Target, a sigma-70 family RNA polymerase sigma factor from Cytobacillus oceanisediminis (possibly one domain of it): MESFEQVAAQYEPMIHQIIRSLSIYKNQEEYFQIALIRLWEAWNLFDHTQGKFLTFAYTIVKQKLIDELRKTRMQKNSTCHPE
Starting binder, an antibody Fv made of a heavy-chain and a light-chain variable domain: VH: EVQLQESGPSLVKPSQTLSLTCSVTGDSITSNGWSWIRKFPGNKLEYMGYITFSGITYYHPSLKSRISITRDTSKNQYYLQLNSVTTEDTATYYCASMSGAVWGAGTTVTVSS VL: DIVLTQSPATLSVTPGDSVSLSCRASQSVNNILHWYQQKSHESPRLLIKYAKTLSSGIPSRFSGSGSGTDFTLSINSVETEDFGMYFCQQGNDLPYTFGGGTKLEIK

Backbone model:
Amino acid sequence: MESFEQVAAQYEPMIHQIIRSLSIYKNQEEYFQIALIRLWEAWNLFDHTQGKFLTFAYTIVKQKLIDELRKTRMQKNSTCHPE
Amino acid sequence: EVQLQESGPSLVKPSQTLSLTCSVTGDSITSNGWSWIRKFPGNKLEYMGYITFSGITYYHPSLKSRISITRDTSKNQYYLQLNSVTTEDTATYYCASMSGAVWGAGTTVTVSS
Amino acid sequence: DIVLTQSPATLSVTPGDSVSLSCRASQSVNNILHWYQQKSHESPRLLIKYAKTLSSGIPSRFSGSGSGTDFTLSINSVETEDFGMYFCQQGNDLPYTFGGGTKLEIK
Repeated sequence: MESFEQVAAQYEPMIHQIIRSLSIYKNQEEYFQIALIRLWEAWNLFDHTQGKFLTFAYTIVKQKLIDELRKTRMQKNSTCHPE
Repeated sequence: EVQLQESGPSLVKPSQTLSLTCSVTGDSITSNGWSWIRKFPGNKLEYMGYITFSGITYYHPSLKSRISITRDTSKNQYYLQLNSVTTEDTATYYCASMSGAVWGAGTTVTVSS
Repeated sequence: DIVLTQSPATLSVTPGDSVSLSCRASQSVNNILHWYQQKSHESPRLLIKYAKTLSSGIPSRFSGSGSGTDFTLSINSVETEDFGMYFCQQGNDLPYTFGGGTKLEIK
């Protein structure tokens, strides 16, 4: 059985790629930890007999980081009134 | 096979601290994330929080001032502490793997004078 | 917090009937919606993960569908062991939340 540490090492390049693709320059360690949590949730629930975990994991990790970015943006924009 | 078992008091007085233990067998506590979930009378479930494989914790905002989740890797256990309990904390408490794939049997805690 | 609204609250059926249980989220949870069964005096059991995927050991008469805000659990030809509570749970946004449940009971 693979430990999470082994799984994390295998998919760490994918997480770094997603962070770069979303232009996340600040708080990278915080976003990395968020991604690891989502990856672990997926790893534990994914039916590994059903094919490609990489494709599944990429999608849900990227979506999570997009959602986190949106939350940060909404917090900063909540005091602005559009013209 | 991973198994979880809750242990602790079944009766706690108001204003005291509720302390529960989850014993994990069949897996190392550091190879997974672990949650506490409670079910109130009336079948309402609340996700209280978790501790990750790396020791990072999350707590439900309504509990954040009163809750603590910790672990002891040498005993392969993780813990719930809930301070300043009221009768509204009466519930069945479950430990579970963070994914929800494995649950303990649950332990019913009544908060009463 | 994301509110999950399950309907109906109670569903009375005869074994052999096919049923659908609804879960509606107050905002999108993408596909990170899970279904649990809880029988009397038991802990919850994971049935469906990520809206559509059967958990290990779950009979094929169970199926899930939906994405975003509207989700359905279907049971094709209910069996006597299927009676109990059914909960949906979203794992998309913290705090993770559960629906109020649907009770499946014998008519």

Sigma factors direct bacterial RNA polymerase to promoters. The structures described here are computer models, and the effect of each mutation was inferred from how confidently a structure prediction model placed the two partners together; nothing was measured. Residues are numbered sequentially along each chain.

The site on the target is mostly helical and chemically mixed. Target residues F4, I37, W40, L45, F56 and I60 offer greasy surface, R38, K64 and K71 carry positive charge, and E41, D67 and E68 carry negative charge. In the starting model, heavy-chain N32 hydrogen-bonded to W40, heavy-chain F53 lay against F4 and W40, and heavy-chain S99 sat against L45. On the light chain, the side chains of K49 and Y50 hydrogen-bonded to the target's backbone at L45 and A42, D93 formed a salt bridge with K71, and Y96 hydrogen-bonded to E41. This design served as the first template.

Trial 1 tested light-chain N30I, in CDR-L1. The mutation is predicted to be strongly deleterious, and the template was kept. N30 had rested on target Q63 and hydrogen-bonded to D67, whereas the model found no reliable placement for the isoleucine variant. A likely reason is that isoleucine's side chain cannot hydrogen-bond to the acidic D67.

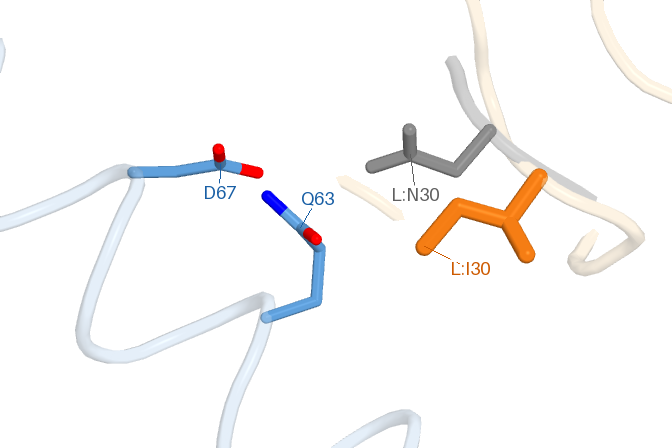
Close-up of light-chain N30I near target residues Q63 and D67, with the old side chain in gray, the new one in orange and the target's residues in blue. The close-ups each come from a single predicted structure, whose polar contacts are dashed; only those that persist from model to model count as bonds in the text.

Trial 2 tested light-chain N30Y, at the same position. Predicted affinity increases, and Y30 entered the template. Tyrosine kept the hydrogen bond to D67 and the contact with Q63, and it also lay against D67. Its larger, aromatic yet still polar side chain probably suits this spot by adding surface without giving up the hydrogen bond. Elsewhere, light-chain I32 lost its contact with R38, and light-chain D93 no longer sat close to the like-charged D67.

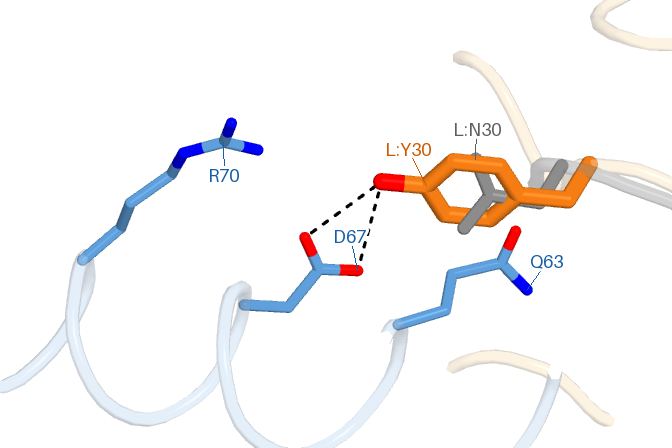
Close-up of light-chain N30Y beside target residues Q63 and D67.

Trial 3 combined heavy-chain S99L, in CDR-H3, with light-chain Y30N. The result was a large predicted loss, so the template stood. S99 had packed against target L45, but the double mutant gave no dependable pose. Y30N simply restored the starting residue, and the starting design, with S99, had been placed confidently. The leucine is therefore the likelier cause of the lost pose, perhaps because it is too bulky there.

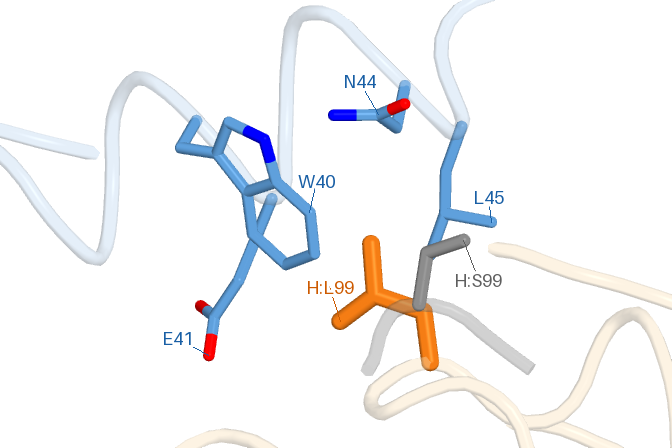
Close-up of heavy-chain S99L near target residues W40, E41, N44 and L45.

Trial 4 paired heavy-chain S99H with light-chain Y30V. Predicted affinity decreases greatly, and neither mutation was kept. The model again could not settle on a pose. Histidine is much larger than serine, and valine cannot replace tyrosine's hydrogen bond to D67; either change might be responsible, and the trial cannot separate them.

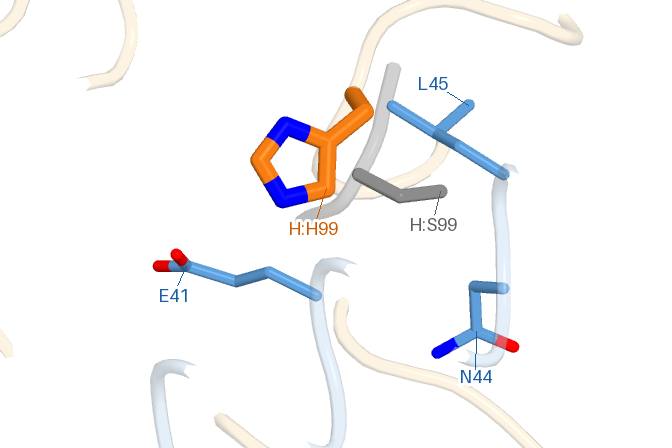
Close-up of heavy-chain S99H near target residues E41, N44 and L45.

Trial 5 tested light-chain H34L, in CDR-L1. This mutation is predicted to be highly deleterious, and H34 was retained. The histidine had only grazed target L45, yet the leucine variant had no trustworthy pose. So slight a contact does not explain so large an effect.

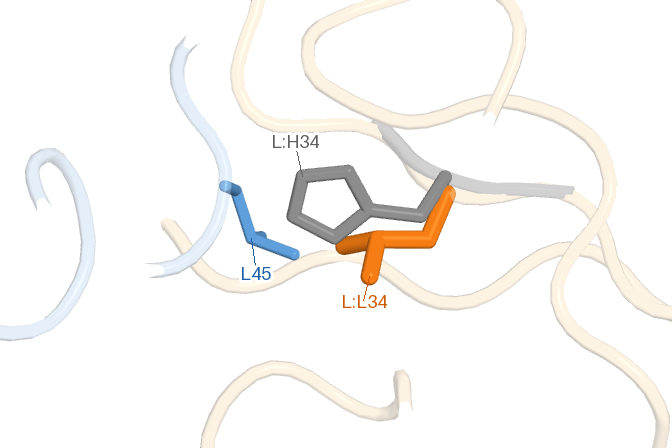
Close-up of light-chain H34L near target residue L45, with the variant laid onto the earlier design's pose.

Trial 6 joined heavy-chain G33I, in CDR-H1, to light-chain T53S, in CDR-L2. Together they are predicted to be beneficial, and both were carried forward. G33 had made only slight contact with W40; I33 packed against both I37 and W40, and heavy-chain Y50 gained a contact with I37. Residue 53 of the light chain touched D47 lightly before and after. The contacts suggest that the greasy isoleucine did most of the work, but the mutations were never tested apart.

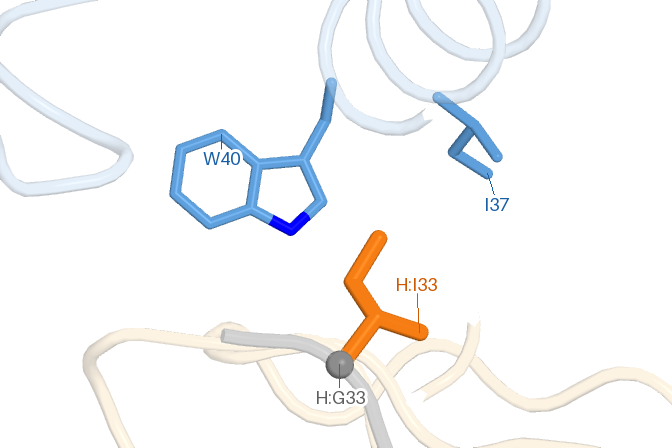
Close-up of heavy-chain G33I beside target residues I37 and W40.

Trial 7 tested light-chain N92D, in CDR-L3. It is predicted to be neutral, and N92 stayed. The backbone hydrogen bond to R38 survived the change, one to K64 appeared, and the new acid formed a salt bridge with R38. It also came close to D67, which has the same charge, and that repulsion may have cancelled the benefit.

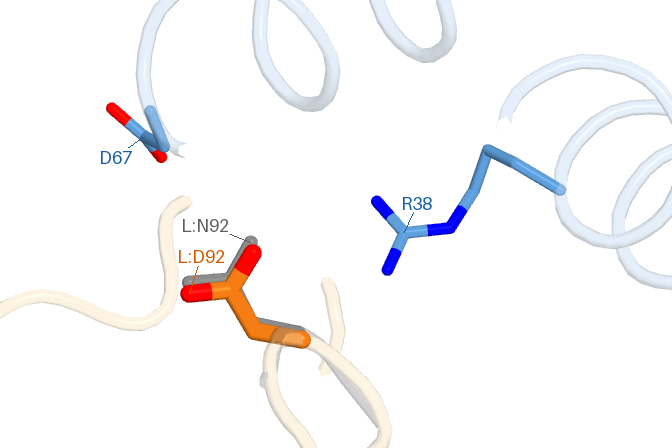
Close-up of light-chain N92D near target residues R38 and D67.

Trial 8 tested heavy-chain I56L, in CDR-H2. Predicted affinity is essentially unchanged, and the template kept I56. Both side chains packed against target Q33. Isoleucine and leucine are similar in size and greasiness, which fits the lack of effect.

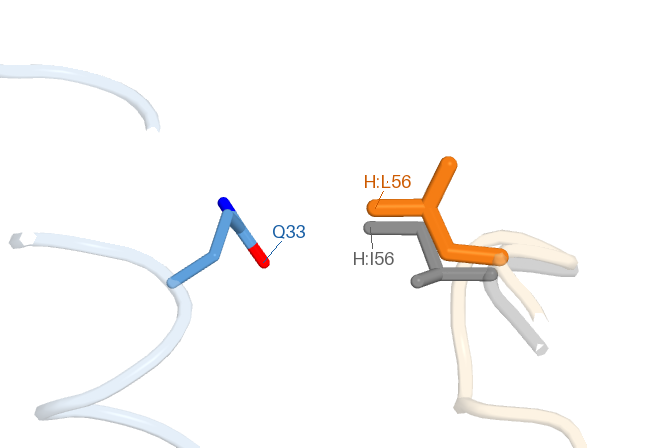
Close-up of heavy-chain I56L beside target residue Q33.

Trial 9 tested heavy-chain A101L, in CDR-H3. The outcome was a predicted gain, and L101 joined the template. A101 had made no steady contact with the target, whereas L101 packed against N44 and L45. The longer, greasy side chain probably helps by covering more of L45.

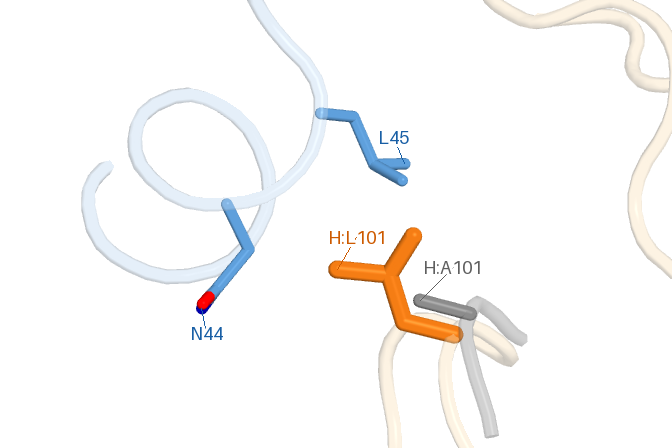
Close-up of heavy-chain A101L beside target residues N44 and L45.

Trial 10 tested heavy-chain S99V. The mutation made no real difference to predicted affinity, and S99 remained. In the current template S99 packed against N44 and L45, while V99 only brushed E41 and L45. Its neighbors shifted: M98 gave up I37 for N44, L101 let go of N44, and F53 gained L36. These exchanges may have balanced out.

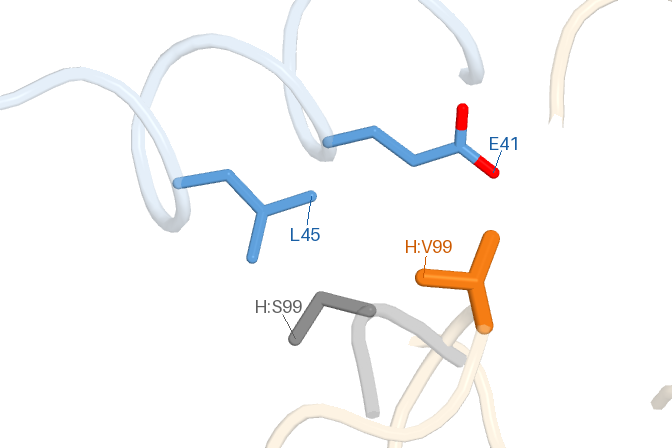
Close-up of heavy-chain S99V near target residues E41 and L45, with the old binder laid onto the new pose.

Trial 11 tested light-chain K52S, in CDR-L2. It is predicted to be neutral, and K52 was left in place. Neither side chain made a steady contact with the target, so little effect would be expected.

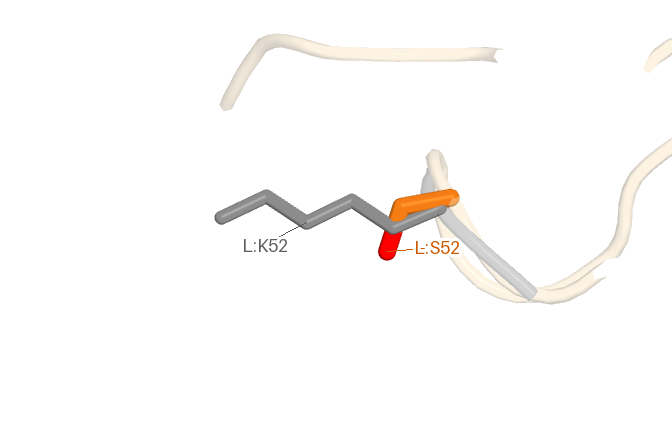
Close-up of light-chain K52S, with no target residue close enough to be drawn.

Trial 12 tested heavy-chain I56T. Predicted affinity holds about level, and the template did not change. Threonine is smaller and more polar than isoleucine, and it lost the contact with Q33. That contact therefore seems to contribute little.

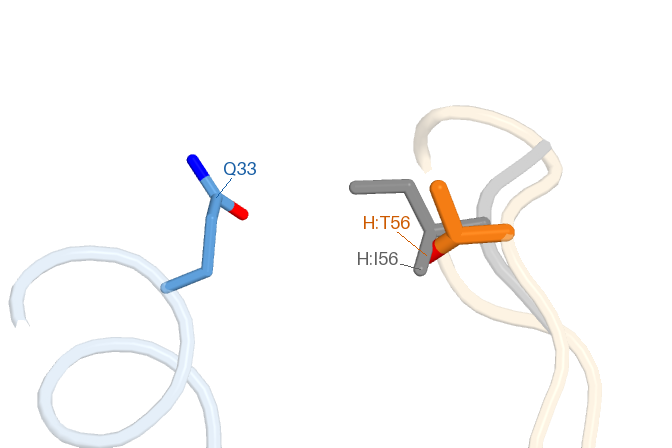
Close-up of heavy-chain I56T near target residue Q33.

Trial 13 combined light-chain I32E with light-chain Y96N. A large predicted loss followed, and both original residues were kept. I32 had packed against I60; E32 instead formed a salt bridge with R38 but sat near the like-charged E41. Y96 had packed against E41 and hydrogen-bonded to it, and N96 made no steady contact. The hydrogen bond from Y30 to D67 and the salt bridge from D93 to K64 also disappeared. One new salt bridge apparently could not repay all this, though the share of each mutation is unknown.

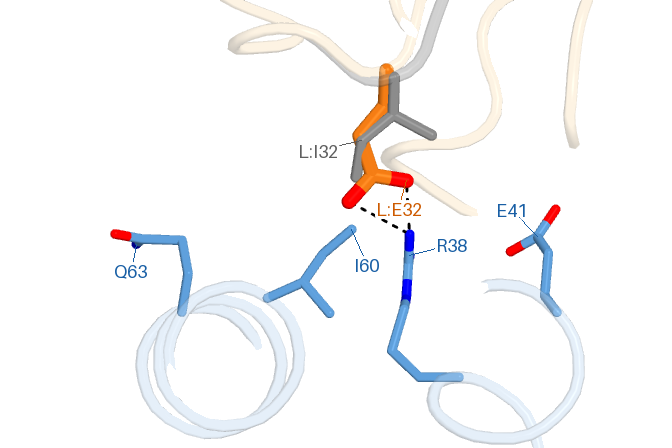
Close-up of light-chain I32E near target residues R38, E41, I60 and Q63.

Trial 14 paired heavy-chain S99G with light-chain I32V. The pair is predicted to be deleterious, and the template was unchanged. G99 barely reached L45 and lost N44, V32 no longer held I60, and heavy-chain M98 lost I37. Both replacements are smaller than the originals, so lost packing is a plausible cause, but it cannot be assigned to one of them.

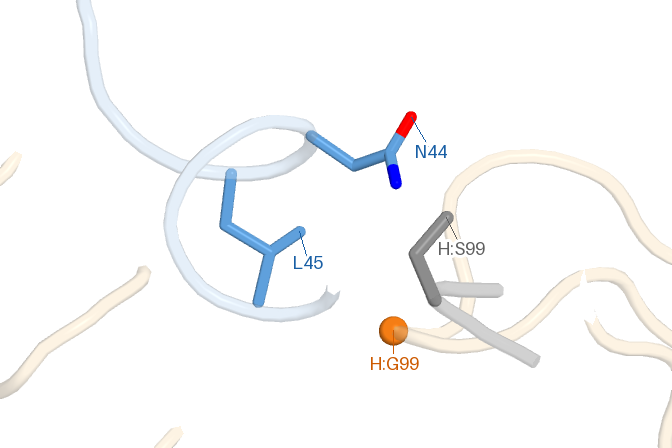
Close-up of heavy-chain S99G near target residues N44 and L45.

Trial 15 tested heavy-chain S99N. Predicted affinity decreases, and S99 stayed. Asparagine still packed against L45 but lost N44. With valine, M98 had taken up contact with N44; no such compensation appeared here, which may be why asparagine fared worse.

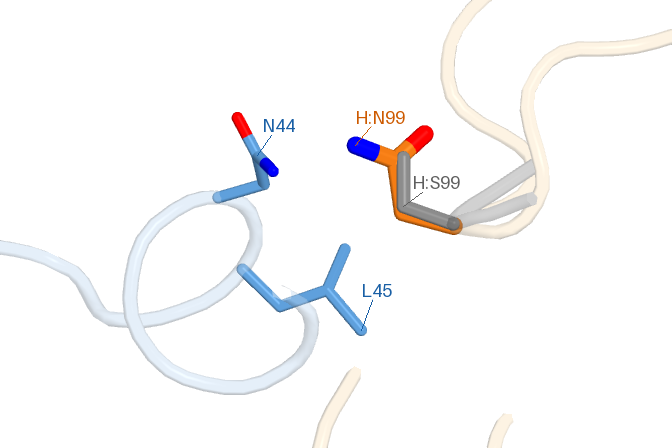
Close-up of heavy-chain S99N near target residues N44 and L45.

Trial 16 joined light-chain S53R to light-chain D93R. The outcome was a predicted loss, and neither arginine was adopted. R53 gained packing on F46. D93, however, had formed salt bridges with K64 and K71 despite lying near E68, and R93 merely skimmed D67. Light-chain I32 and Y50 also lost I60. Reversing the charge beside two lysines is the likelier fault, though the mutations were not separated.

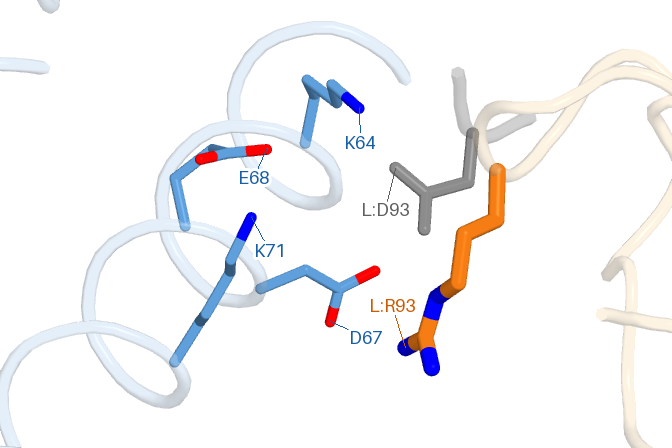
Close-up of light-chain D93R near target residues K64, D67, E68 and K71.

Trial 17 tested heavy-chain I56L again, now with L101 in the template. It is once more predicted to be neutral, and I56 remained. Leucine packed against Q33 just as isoleucine did, in keeping with the close likeness of the two side chains.

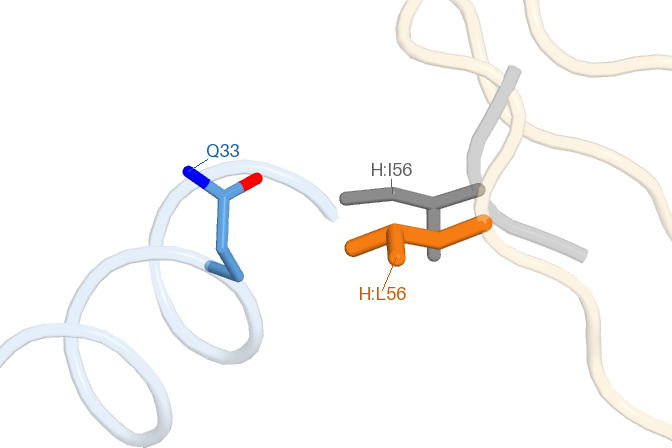
Close-up of heavy-chain I56L beside target residue Q33.

The best design overall is the template that stood after trial 9, which carries light-chain N30Y and T53S and heavy-chain G33I and A101L. Its predicted affinity is far higher than that of the starting design, and its modelled interface is confident.

Best design: VH: EVQLQESGPSLVKPSQTLSLTCSVTGDSITSNIWSWIRKFPGNKLEYMGYITFSGITYYHPSLKSRISITRDTSKNQYYLQLNSVTTEDTATYYCASMSGLVWGAGTTVTVSS VL: DIVLTQSPATLSVTPGDSVSLSCRASQSVYNILHWYQQKSHESPRLLIKYAKSLSSGIPSRFSGSGSGTDFTLSINSVETEDFGMYFCQQGNDLPYTFGGGTKLEIK

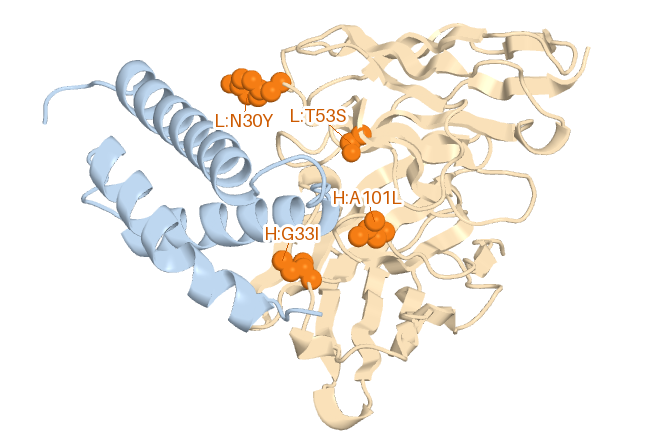
The whole final complex, with the target in pale blue, the binder in pale orange and the side chains that differ from the start as orange spheres.

Taken together, the predictions favor a binder that matches the site's mixed chemistry patch by patch. Facing Q63 and D67, light-chain position 30 wants a side chain that can hydrogen-bond, and tyrosine was preferred to asparagine; isoleucine should be avoided, and probably valine too. Against I37 and W40, heavy-chain position 33 appears to want a bulky, greasy residue such as isoleucine, though T53S came with it. Near N44 and L45, heavy-chain position 101 favors leucine over alanine.

Heavy-chain position 99 is more exacting. Serine served best, valine was tolerated and asparagine was worse; leucine, histidine and glycine all appeared in losing pairs, with the case against leucine the strongest of the three. Light-chain H34 should be kept, even though its contacts do not show why. It also seems wise to keep a greasy residue at light-chain position 32, near I60, a tyrosine at 96 to meet E41, and an acid at 93 to face K64 and K71, but those lessons rest on paired mutations. Heavy-chain position 56 and light-chain positions 52 and 92 tolerated the changes tried, so they offer freedom more than affinity. What to avoid, above all, is placing a charge beside its like or giving up a hydrogen bond to an acidic residue for greasy surface alone.